The target is an SsgA family sporulation/cell division regulator from Phytoactinopolyspora.

Target sequence: MERTMVSYPMTLQLLTTPTGARPLPAEFHYYPNDPLAVTILFDSRSEAPVRWVFARELLSDGLDRQAGLGDVSICPVEDEHGLPSIQIQLSSPDGDAFIVAPAEEVEEFLARTWRAVPPGTESSRLNIDLALDALLNGA

Starting minibinder: SEFREKALKAVEEFQKNVASFSSHWSEEVKREKRKRFLRKRAPELSEEEVEEIADIIRELEEKGVLPKPSVEGEPLGFLR

In silico complex, binder last:
């Protein structure tokens, strides 16, 4: 049962050239029934939005230090005005994209997700433990 | 067992960092990315353990125990 879905609209900056950027409308989503993950819907007001799903902890770690070893990498940066932000790097077979999000808004989104499902209370750890036992021990 | 504890720790660490390996990469590429992750984040693992745990991760994803990361739409379509 989904008790509290979190939705947070946010305007990001898509880095387009070494010094250029354009606004990129987005929505950040969190679904308590998938408690380890967050979703970003990039280009949310367009006819062809792009949805990326990745770990919630990756987003929170990226506020403090560079995080991520997969297709999503996040690190703290300052925006063009010197304000705290994060840079989200997305990797695909077609190349990479670099996107900047305001840290204050990301923190507010995370805070809402943490009120919905506090970190460390996600039930998936027990499921991993049981499934791993089945794989290693069992017929 | 010592391997079980290593595997559990590695799988939990992988889950925290897995975002979208599965949606546009071949299974062969995903397996190499999983192994590279394990070598970096769990350097105590032997190469045999890396191979085994990479396969465990794939099986857990297929069983629905680990979230199967997804990208819907063209992954970088907003660049156009």
């Amino acid at each position: 049962m989904e008790r509290t879905m979190v939705s947070y609209p946010m305007t990001l900056q898509l880095l387009t050239t070494p010094t250029g950027a354009r606004p990129l409308p987005a929505e950040f989503h969190y679904y308590p029934n998938d408690p380890l993950a967050v979703t970003i819907l990039f280009d949310s007001r367009s006819e062809a939005p792009v949805r990326w799903v990745f770990a919630r902890e990756l987003l929170s770690d990226g506020l403090d230090r560079q995080a991520g070893l997969g297709d999503v990498s996040i690190c703290p940066v300052e925006d063009e005005h010197g304000l705290p932000s994060i840079q989200i790097q997305l990797s695909s077979p077609d190349g990479d994209a670099f996107i900047v999000a305001p840290a204050e808004e990301v923190e507010e989104f995370l805070a809402r997700t943490w009120r919905a499902v506090p970190p460390g209370t996600e039930s998936s750890r027990l499921n991993i433990d049981l499934a791993l036992d089945a794989l290693l021990n069992g017929a | 067992s010592e391997f079980r504890e290593k595997a559990l720790k590695a799988v939990e660490e992988f889950q925290k960092n897995v975002a979208s390996f599965s949606s546009h990469w071949s299974e062969e590429v995903k397996r190499e990315k999983r192994k590279r992750f394990l070598r970096k984040r769990a350097p105590e693992l032997s190469e045999e353990e890396v191979e085994e745990i990479a396969d465990i991760i794939r099986e857990l994803e297929e069983k629905g125990v680990l979230p199967k990361p997804s990208v819907e739409g063209e992954p970088l379509g907003f660049l156009r």

All structures and binding outcomes here are computed predictions rather than measurements.

Step 1, F21Y+K40E+E72R, leaves predicted affinity about the same, and the starting design remains the running best. In the binder's tail loop, Arg72 gives up the salt bridge that glutamate makes with target Arg51, and its backbone pairs with target Val53 instead. Tyr21 shifts from target Gly70 to Leu69, while Glu40 in helix 2 lets go of that leucine. The salt bridge appears dispensable in this combination.

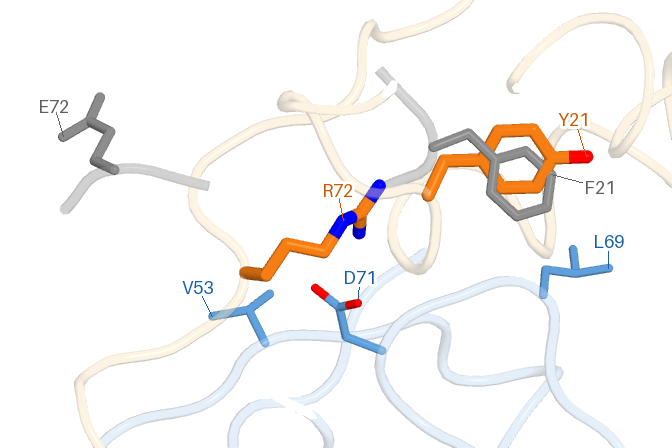
E72R and F21Y near target Val53, Leu69 and Asp71, with the old binder laid onto the new pose, old side chains in gray, new ones in orange and target residues in blue. Throughout, dashed lines are the polar contacts of just the one model drawn; the discussion ignores those that don't recur across predictions.

Step 2, A7V+L8K+H24A+W25Y, ranks worse and yields no reliable placement of the binder. In the starting design, binder Ala7 and Leu8 in helix 1 rest against target Leu132, loop residue His24 touches target Pro93, and Trp25 meets target Asp71, Ser92 and Pro93. Disturbing both patches at once may be too much, but no single substitution can be blamed.

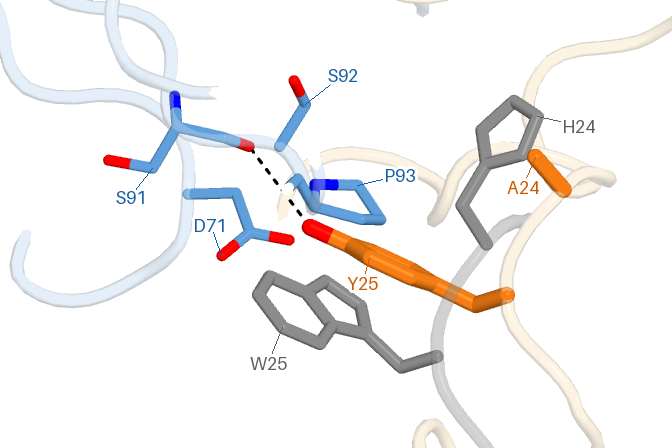
W25Y and H24A with target Asp71, Ser91, Ser92 and Pro93.

Step 3, N17Y+K40W+G73K, is predicted to bind better and becomes the running best. Asn17 in binder helix 1 only grazes the target, whereas tyrosine lies against target Glu57 and Leu58 and hydrogen-bonds to Asp61. Binder Trp40 covers target Ala67 as well as Leu69, and Lys73 reaches target Trp52 and Asp71, which glycine cannot do. The pose shifts too. All three larger side chains add contact, so they plausibly share the credit.

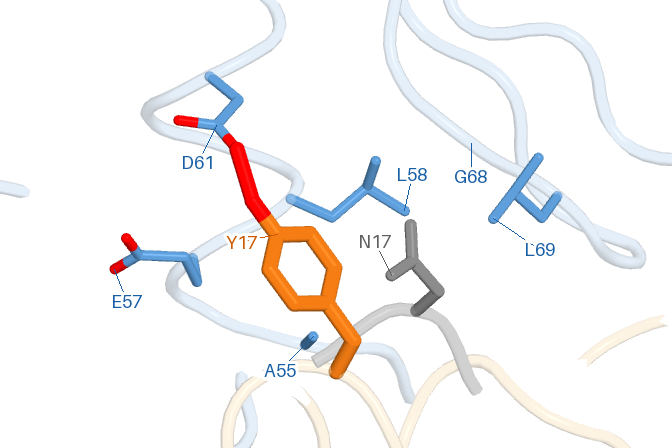
N17Y among target Ala55, Glu57, Leu58, Asp61, Gly68 and Leu69.

With step 4, L8Q+Y17H+K73W, predicted affinity falls. Binder Gln8 keeps target Leu132 but loses Ile128 and Asp129, and the shorter His17 no longer hydrogen-bonds to target Asp61. Binder Trp73 extends to target Ser92 and Pro93, but neighboring Glu72 loses its salt bridge to target Arg51 and its backbone bond to Val53. The added aromatic surface apparently does not make up for these losses.

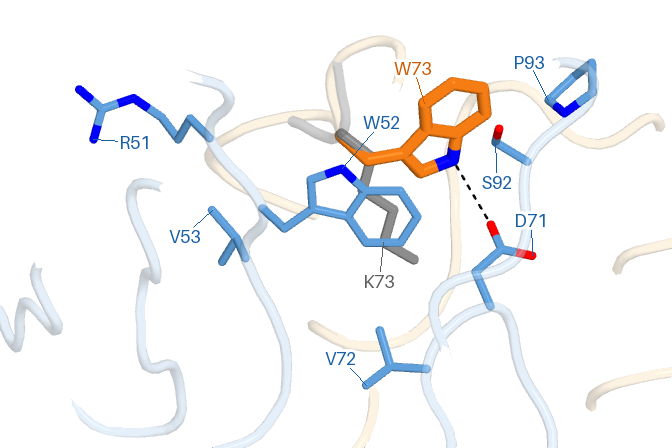
K73W with target Arg51, Trp52, Val53, Asp71, Ser92 and Pro93.

Step 5, L8R+L76I, ranks level with the running best and is not kept. Binder Arg8 still touches target Leu132, though its charge sits close to target Arg125. In the tail, Ile76 preserves leucine's contacts with target Trp52, Leu90 and Ser92 and adds Ala97, suggesting that this hydrophobic site accepts either shape.

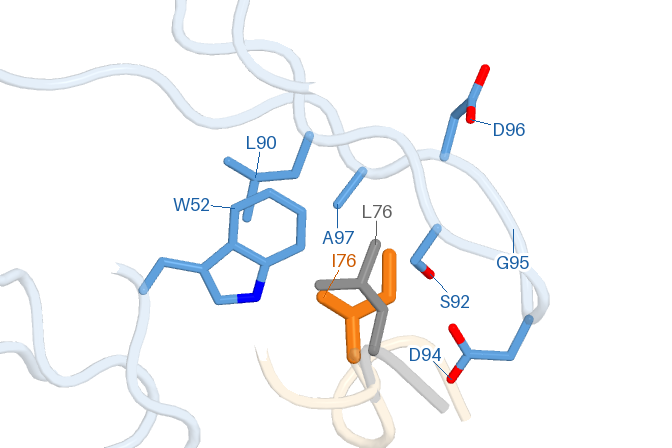
L76I beside target Trp52, Leu90, Ser92 and Ala97.

Step 6, L8Y+I56Q+E74L+P75K, is predicted to bind far worse, with no dependable pose. Binder Leu8 and helix 3 residue Ile56 both lean on target Leu132 in the running best, and these substitutions make them bulkier and more polar, respectively. Binder Glu74 hydrogen-bonds along target Arg51 and Trp52, while Pro75 makes little contact but restricts the backbone. The damage could come from either region.

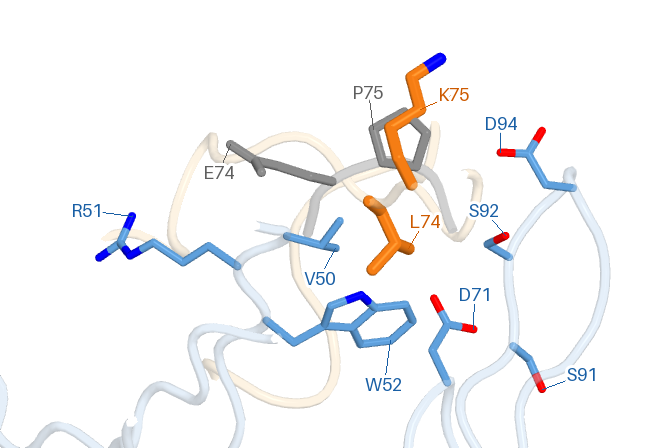
E74L and P75K near target Val50, Arg51, Trp52 and Asp94.

Predicted affinity also drops sharply in step 7, F37Q+L76A+F78L, and the binder's position becomes uncertain. Each substitution trims a hydrophobic contact: binder Phe37 with target Leu69, binder Leu76 with target Trp52 and Leu90, and binder Phe78 with target Val50. Losing so much nonpolar surface together is a likely cause.

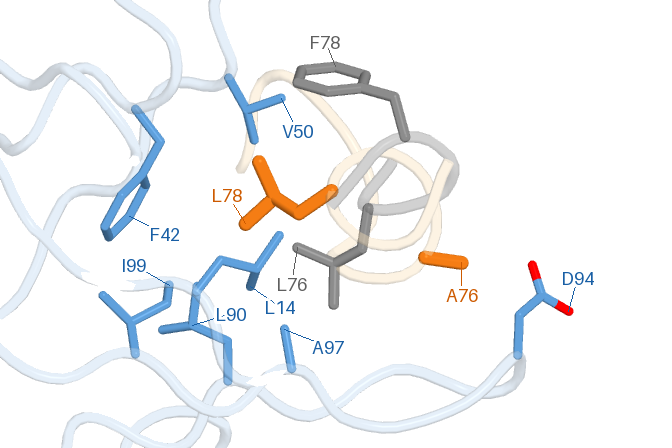
F78L and L76A with target Leu14, Phe42, Val50, Leu90, Ala97 and Ile99.

Step 8, A7K+E74N+F78Y, makes no clear difference to predicted binding, so the running best stands. Binder Lys7 only brushes target Leu132, and Asn74 loses glutamate's hydrogen bonds to the target's Arg51–Trp52 strand. Binder Tyr78 keeps an aromatic ring and hydrogen-bonds to target Asp43, while binder Glu5 gains a salt bridge to target Arg125. Gains and losses may cancel.

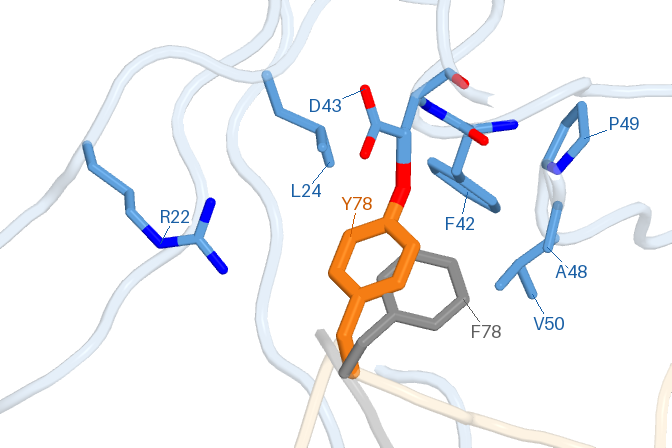
F78Y near target Arg22, Leu24, Phe42, Asp43 and Val50.

Step 9, S20R+R36D+K73M, ranks worse. At the end of binder helix 1, Arg20 loses the hydrogen bond that serine makes to the backbone of target Ala55. Binder position 36 remains marginal, but adjacent Phe37 comes away from target Leu69. Binder Met73 still touches target Trp52 and Asp71, yet has no positive charge to complement the aspartate. Any of these could contribute.

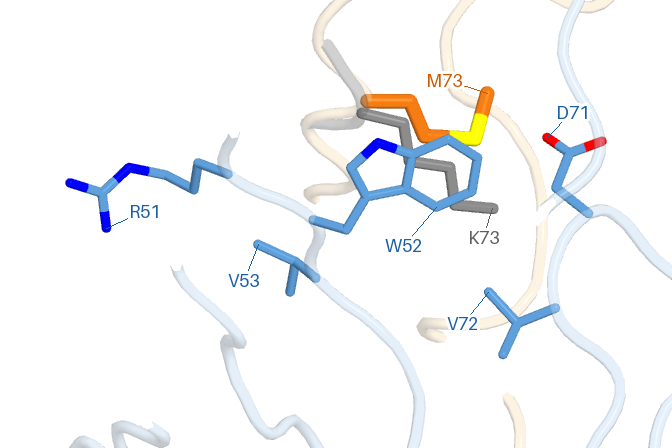
K73M with target Arg51, Trp52, Val53, Asp71 and Val72.

In step 10, E2R+V71W, predicted affinity rises, and both substitutions join the running best. Neither binder position holds a lasting contact with the target before or after. Elsewhere, binder Trp40 loses target Leu69 and binder Glu72 loses its salt bridge to target Arg51. The contacts do not explain this gain.

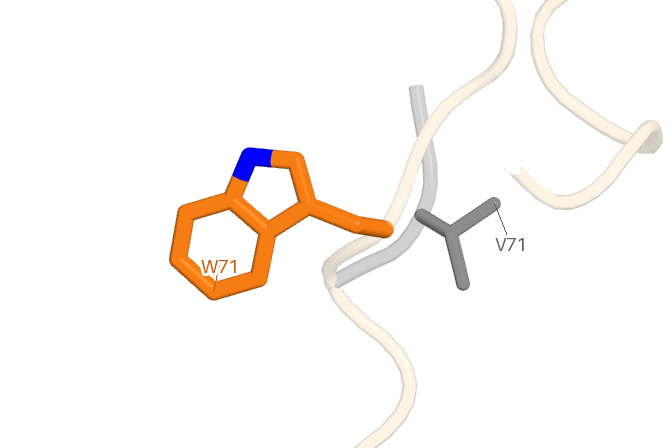
V71W, with no target residue close enough to be drawn.

Step 11, Y17F+V18F+E72R+E74D, is predicted to bind worse. Without the hydroxyl, binder Phe17 stays against target Ala55, Glu57 and Leu58 but loses Asp61, and Phe18 adds almost no contact. Binder Arg72 forms a salt bridge with target Asp71, but the shorter Asp74 gives up glutamate's bonds to target Arg51 and Trp52. The missing hydrogen bonds are plausible causes, although step 8 tolerates a similar loss at binder position 74.

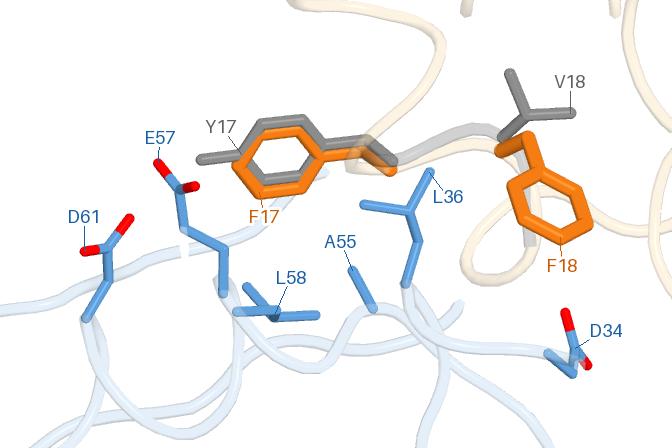
Y17F and V18F near target Asp34, Leu36, Ala55, Glu57, Leu58 and Asp61.

Step 12, R36F+E59Y+E72I, ranks better and is carried forward. Phe36 brings another ring from binder helix 2 onto target Leu69, where arginine has no stable contact. Binder Ile72 lies against target Arg51 and Val53 and pairs with the Val53 backbone, as suits a beta-branched residue that favors extended structure. Binder Tyr59 touches target Leu135, just as glutamate does. The new contacts at binder positions 36 and 72 are the likelier sources of the gain.

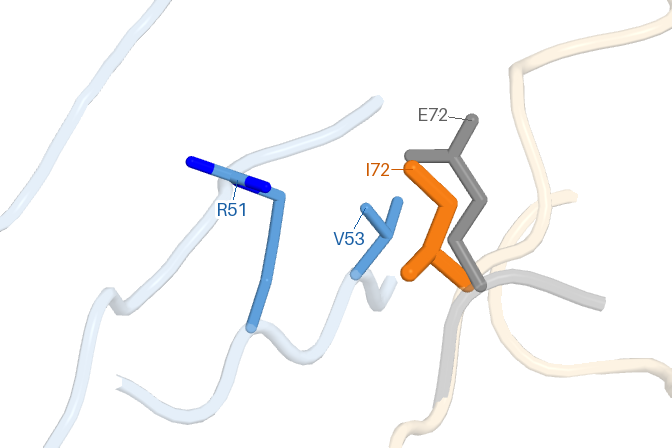
E72I beside target Arg51 and Val53.

Step 13, A7D+A19G, lowers predicted affinity steeply. Binder Asp7 loses alanine's contact with target Leu132 and brings a negative charge toward an acidic target helix. Binder Gly19 lacks the methyl group that nestles among target Ala37, Phe54 and Ala55, and neighboring Ser20 loses its hydrogen bond to the Ala55 backbone. Glycine may also loosen the end of binder helix 1.

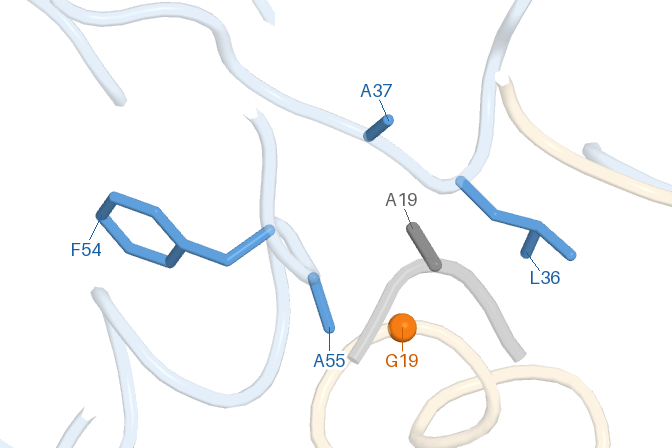
A19G with target Leu36, Ala37, Phe54 and Ala55.

Step 14, A7V+S23P+H24D+Y59E, is predicted to bind better and takes over as the running best. Binder Val7 keeps target Leu132 with a larger nonpolar side chain, and binder Leu60 gains contact with target Leu132 and Leu135. The restored Glu59 still touches target Leu135, so a ring seems unnecessary there. Pro23 and Asp24 stay clear of the target and may act through the binder's loop shape. A7V also appears in step 2, a reminder that a grouped outcome says little about each member.

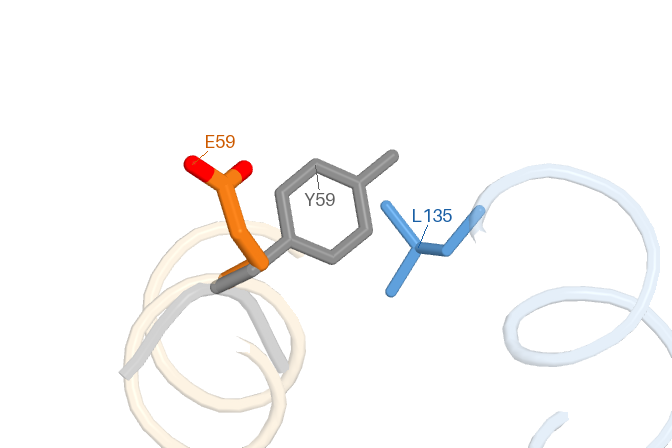
Y59E next to target Leu135.

Step 15, L8V+K16I+F78L, ranks far worse. In the running best, binder Phe78 fills a pocket lined by target Leu14, Leu24, Phe42, Val50, Ala97 and Ile99, with a backbone hydrogen bond to Arg22. Leucine holds none of these contacts. Binder Val8 also trades target Leu132 for Arg125, while Ile16 stays on target Glu57. The emptied pocket is the leading suspect, consistent with the F78L-containing design in step 7.

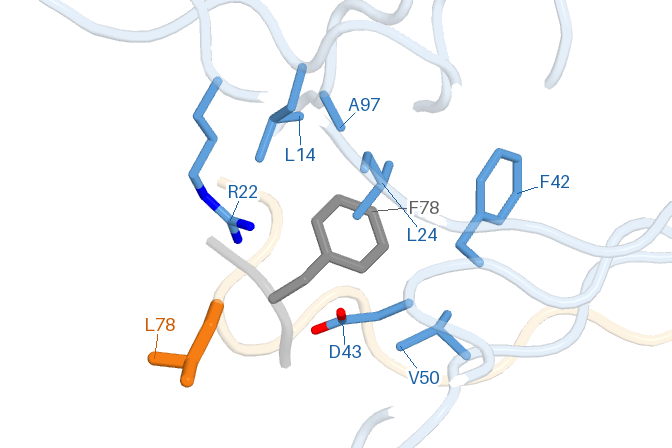
F78L with target Leu14, Arg22, Leu24, Phe42, Asp43, Val50 and Ala97.

After step 16, E12R+F37Y+K73L+E74L, predicted affinity is much lower and no trustworthy pose emerges. The substitutions reverse the charge of binder Glu12, which pairs with target Arg125, and remove binder Lys73's salt bridge to target Asp71. They also replace binder Glu74 beside target Arg51 and add a hydroxyl to the binder ring that meets target Leu69. Poorer charge matching is a reasonable, untested explanation.

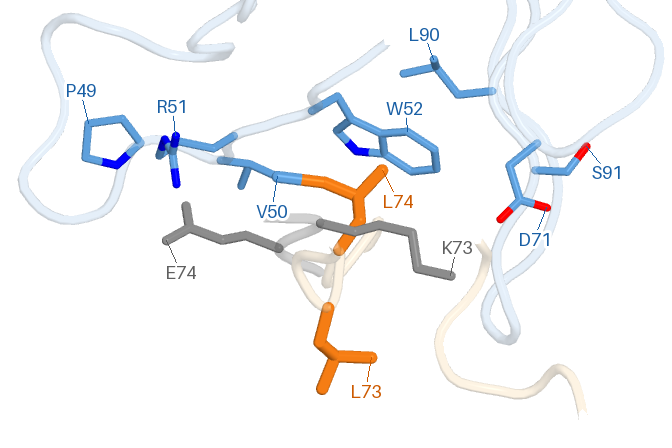
E74L and K73L near target Val50, Arg51, Trp52 and Asp71.

Step 17, R4H+Y17R+A19W, is predicted to bind much worse. Binder His4 hydrogen-bonds to target Asp129 but lacks arginine's salt bridges to Asp129 and Asp133. Binder Arg17 forms salt bridges with target Glu57 and Asp61, yet loses Ala55, Leu58 and Leu69 and approaches the like charge of Arg65. Binder Trp19 adds target Leu36, but Ser20 loses its bond to target Ala55, suggesting that the large ring displaces this end of the helix.

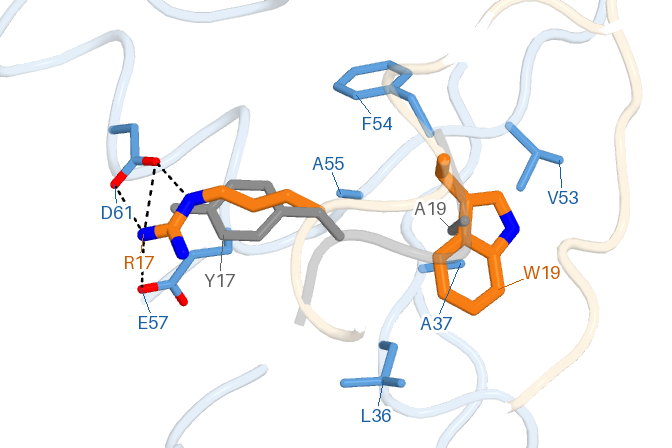
Y17R and A19W with target Leu36, Ala37, Phe54, Ala55, Glu57 and Asp61.

Step 18, F36R+E74D+L76E, ranks far below the running best. Binder Arg36 leaves target Leu69, Asp74 keeps only a glancing contact with target Arg51, and Glu76 abandons target Trp52, Leu90 and Ser92. Binder Ile72 also loses its backbone pairing with target Val53. A charge at the hydrophobic site of binder position 76 may help peel the tail away.

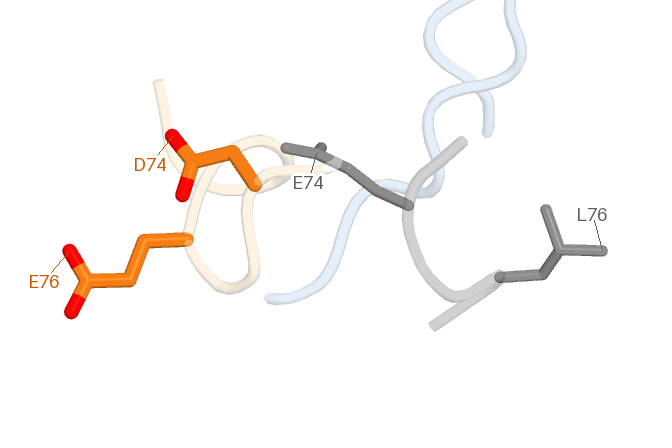
L76E and E74D, with the old binder laid onto the new pose and no target residue close enough to be drawn.

The best design overall comes from step 14 and combines steps 3, 10, 12 and 14. Relative to the start, it carries E2R+A7V+N17Y+S23P+H24D+R36F+K40W+V71W+E72I+G73K. It is predicted to bind far better, with a confidently modelled interface.

Final sequence: SRFREKVLKAVEEFQKYVASFSPDWSEEVKREKRKFFLRWRAPELSEEEVEEIADIIRELEEKGVLPKPSWIKEPLGFLR

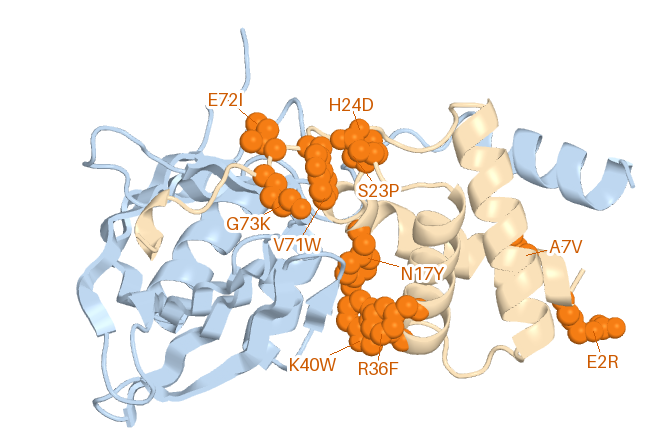
The whole final complex, with the target in pale blue, the binder in pale orange and side chains that differ from the start as orange spheres.

The predictions favor a binder that covers several hydrophobic patches and matches the charges around them, though grouped substitutions leave each position's share uncertain. Against the target helix bearing Ile128, Leu132 and Leu135, they favor nonpolar binder residues such as Val7, Leu8, Val11 and Leu60. Alongside these, binder Arg4 pairs with target Asp129 and Asp133, and binder Glu12 with target Arg125.

In the middle of the interface, binder Tyr17 offers both a ring for target Leu58 and a hydroxyl for target Asp61, and every design replacing it ranks worse. Small Ala19 and Ser20 suit the surface around target Ala55, while aromatic binder residues 21, 36, 37 and 40 gather around target Leu69.

In the tail, the predictions favor Ile72, Lys73 and Glu74 along the target's Arg51–Val53 strand, with the lysine reaching target Asp71. Binder position 76 suits leucine or isoleucine, and position 78 an aromatic ring, with phenylalanine filling the pocket. Changes to avoid, on this evidence, are aspartate at binder position 7, glycine or tryptophan at 19, loss of the positive charge at 4 or 73, leucine or aspartate at 74, alanine or glutamate at 76, and leucine at 78.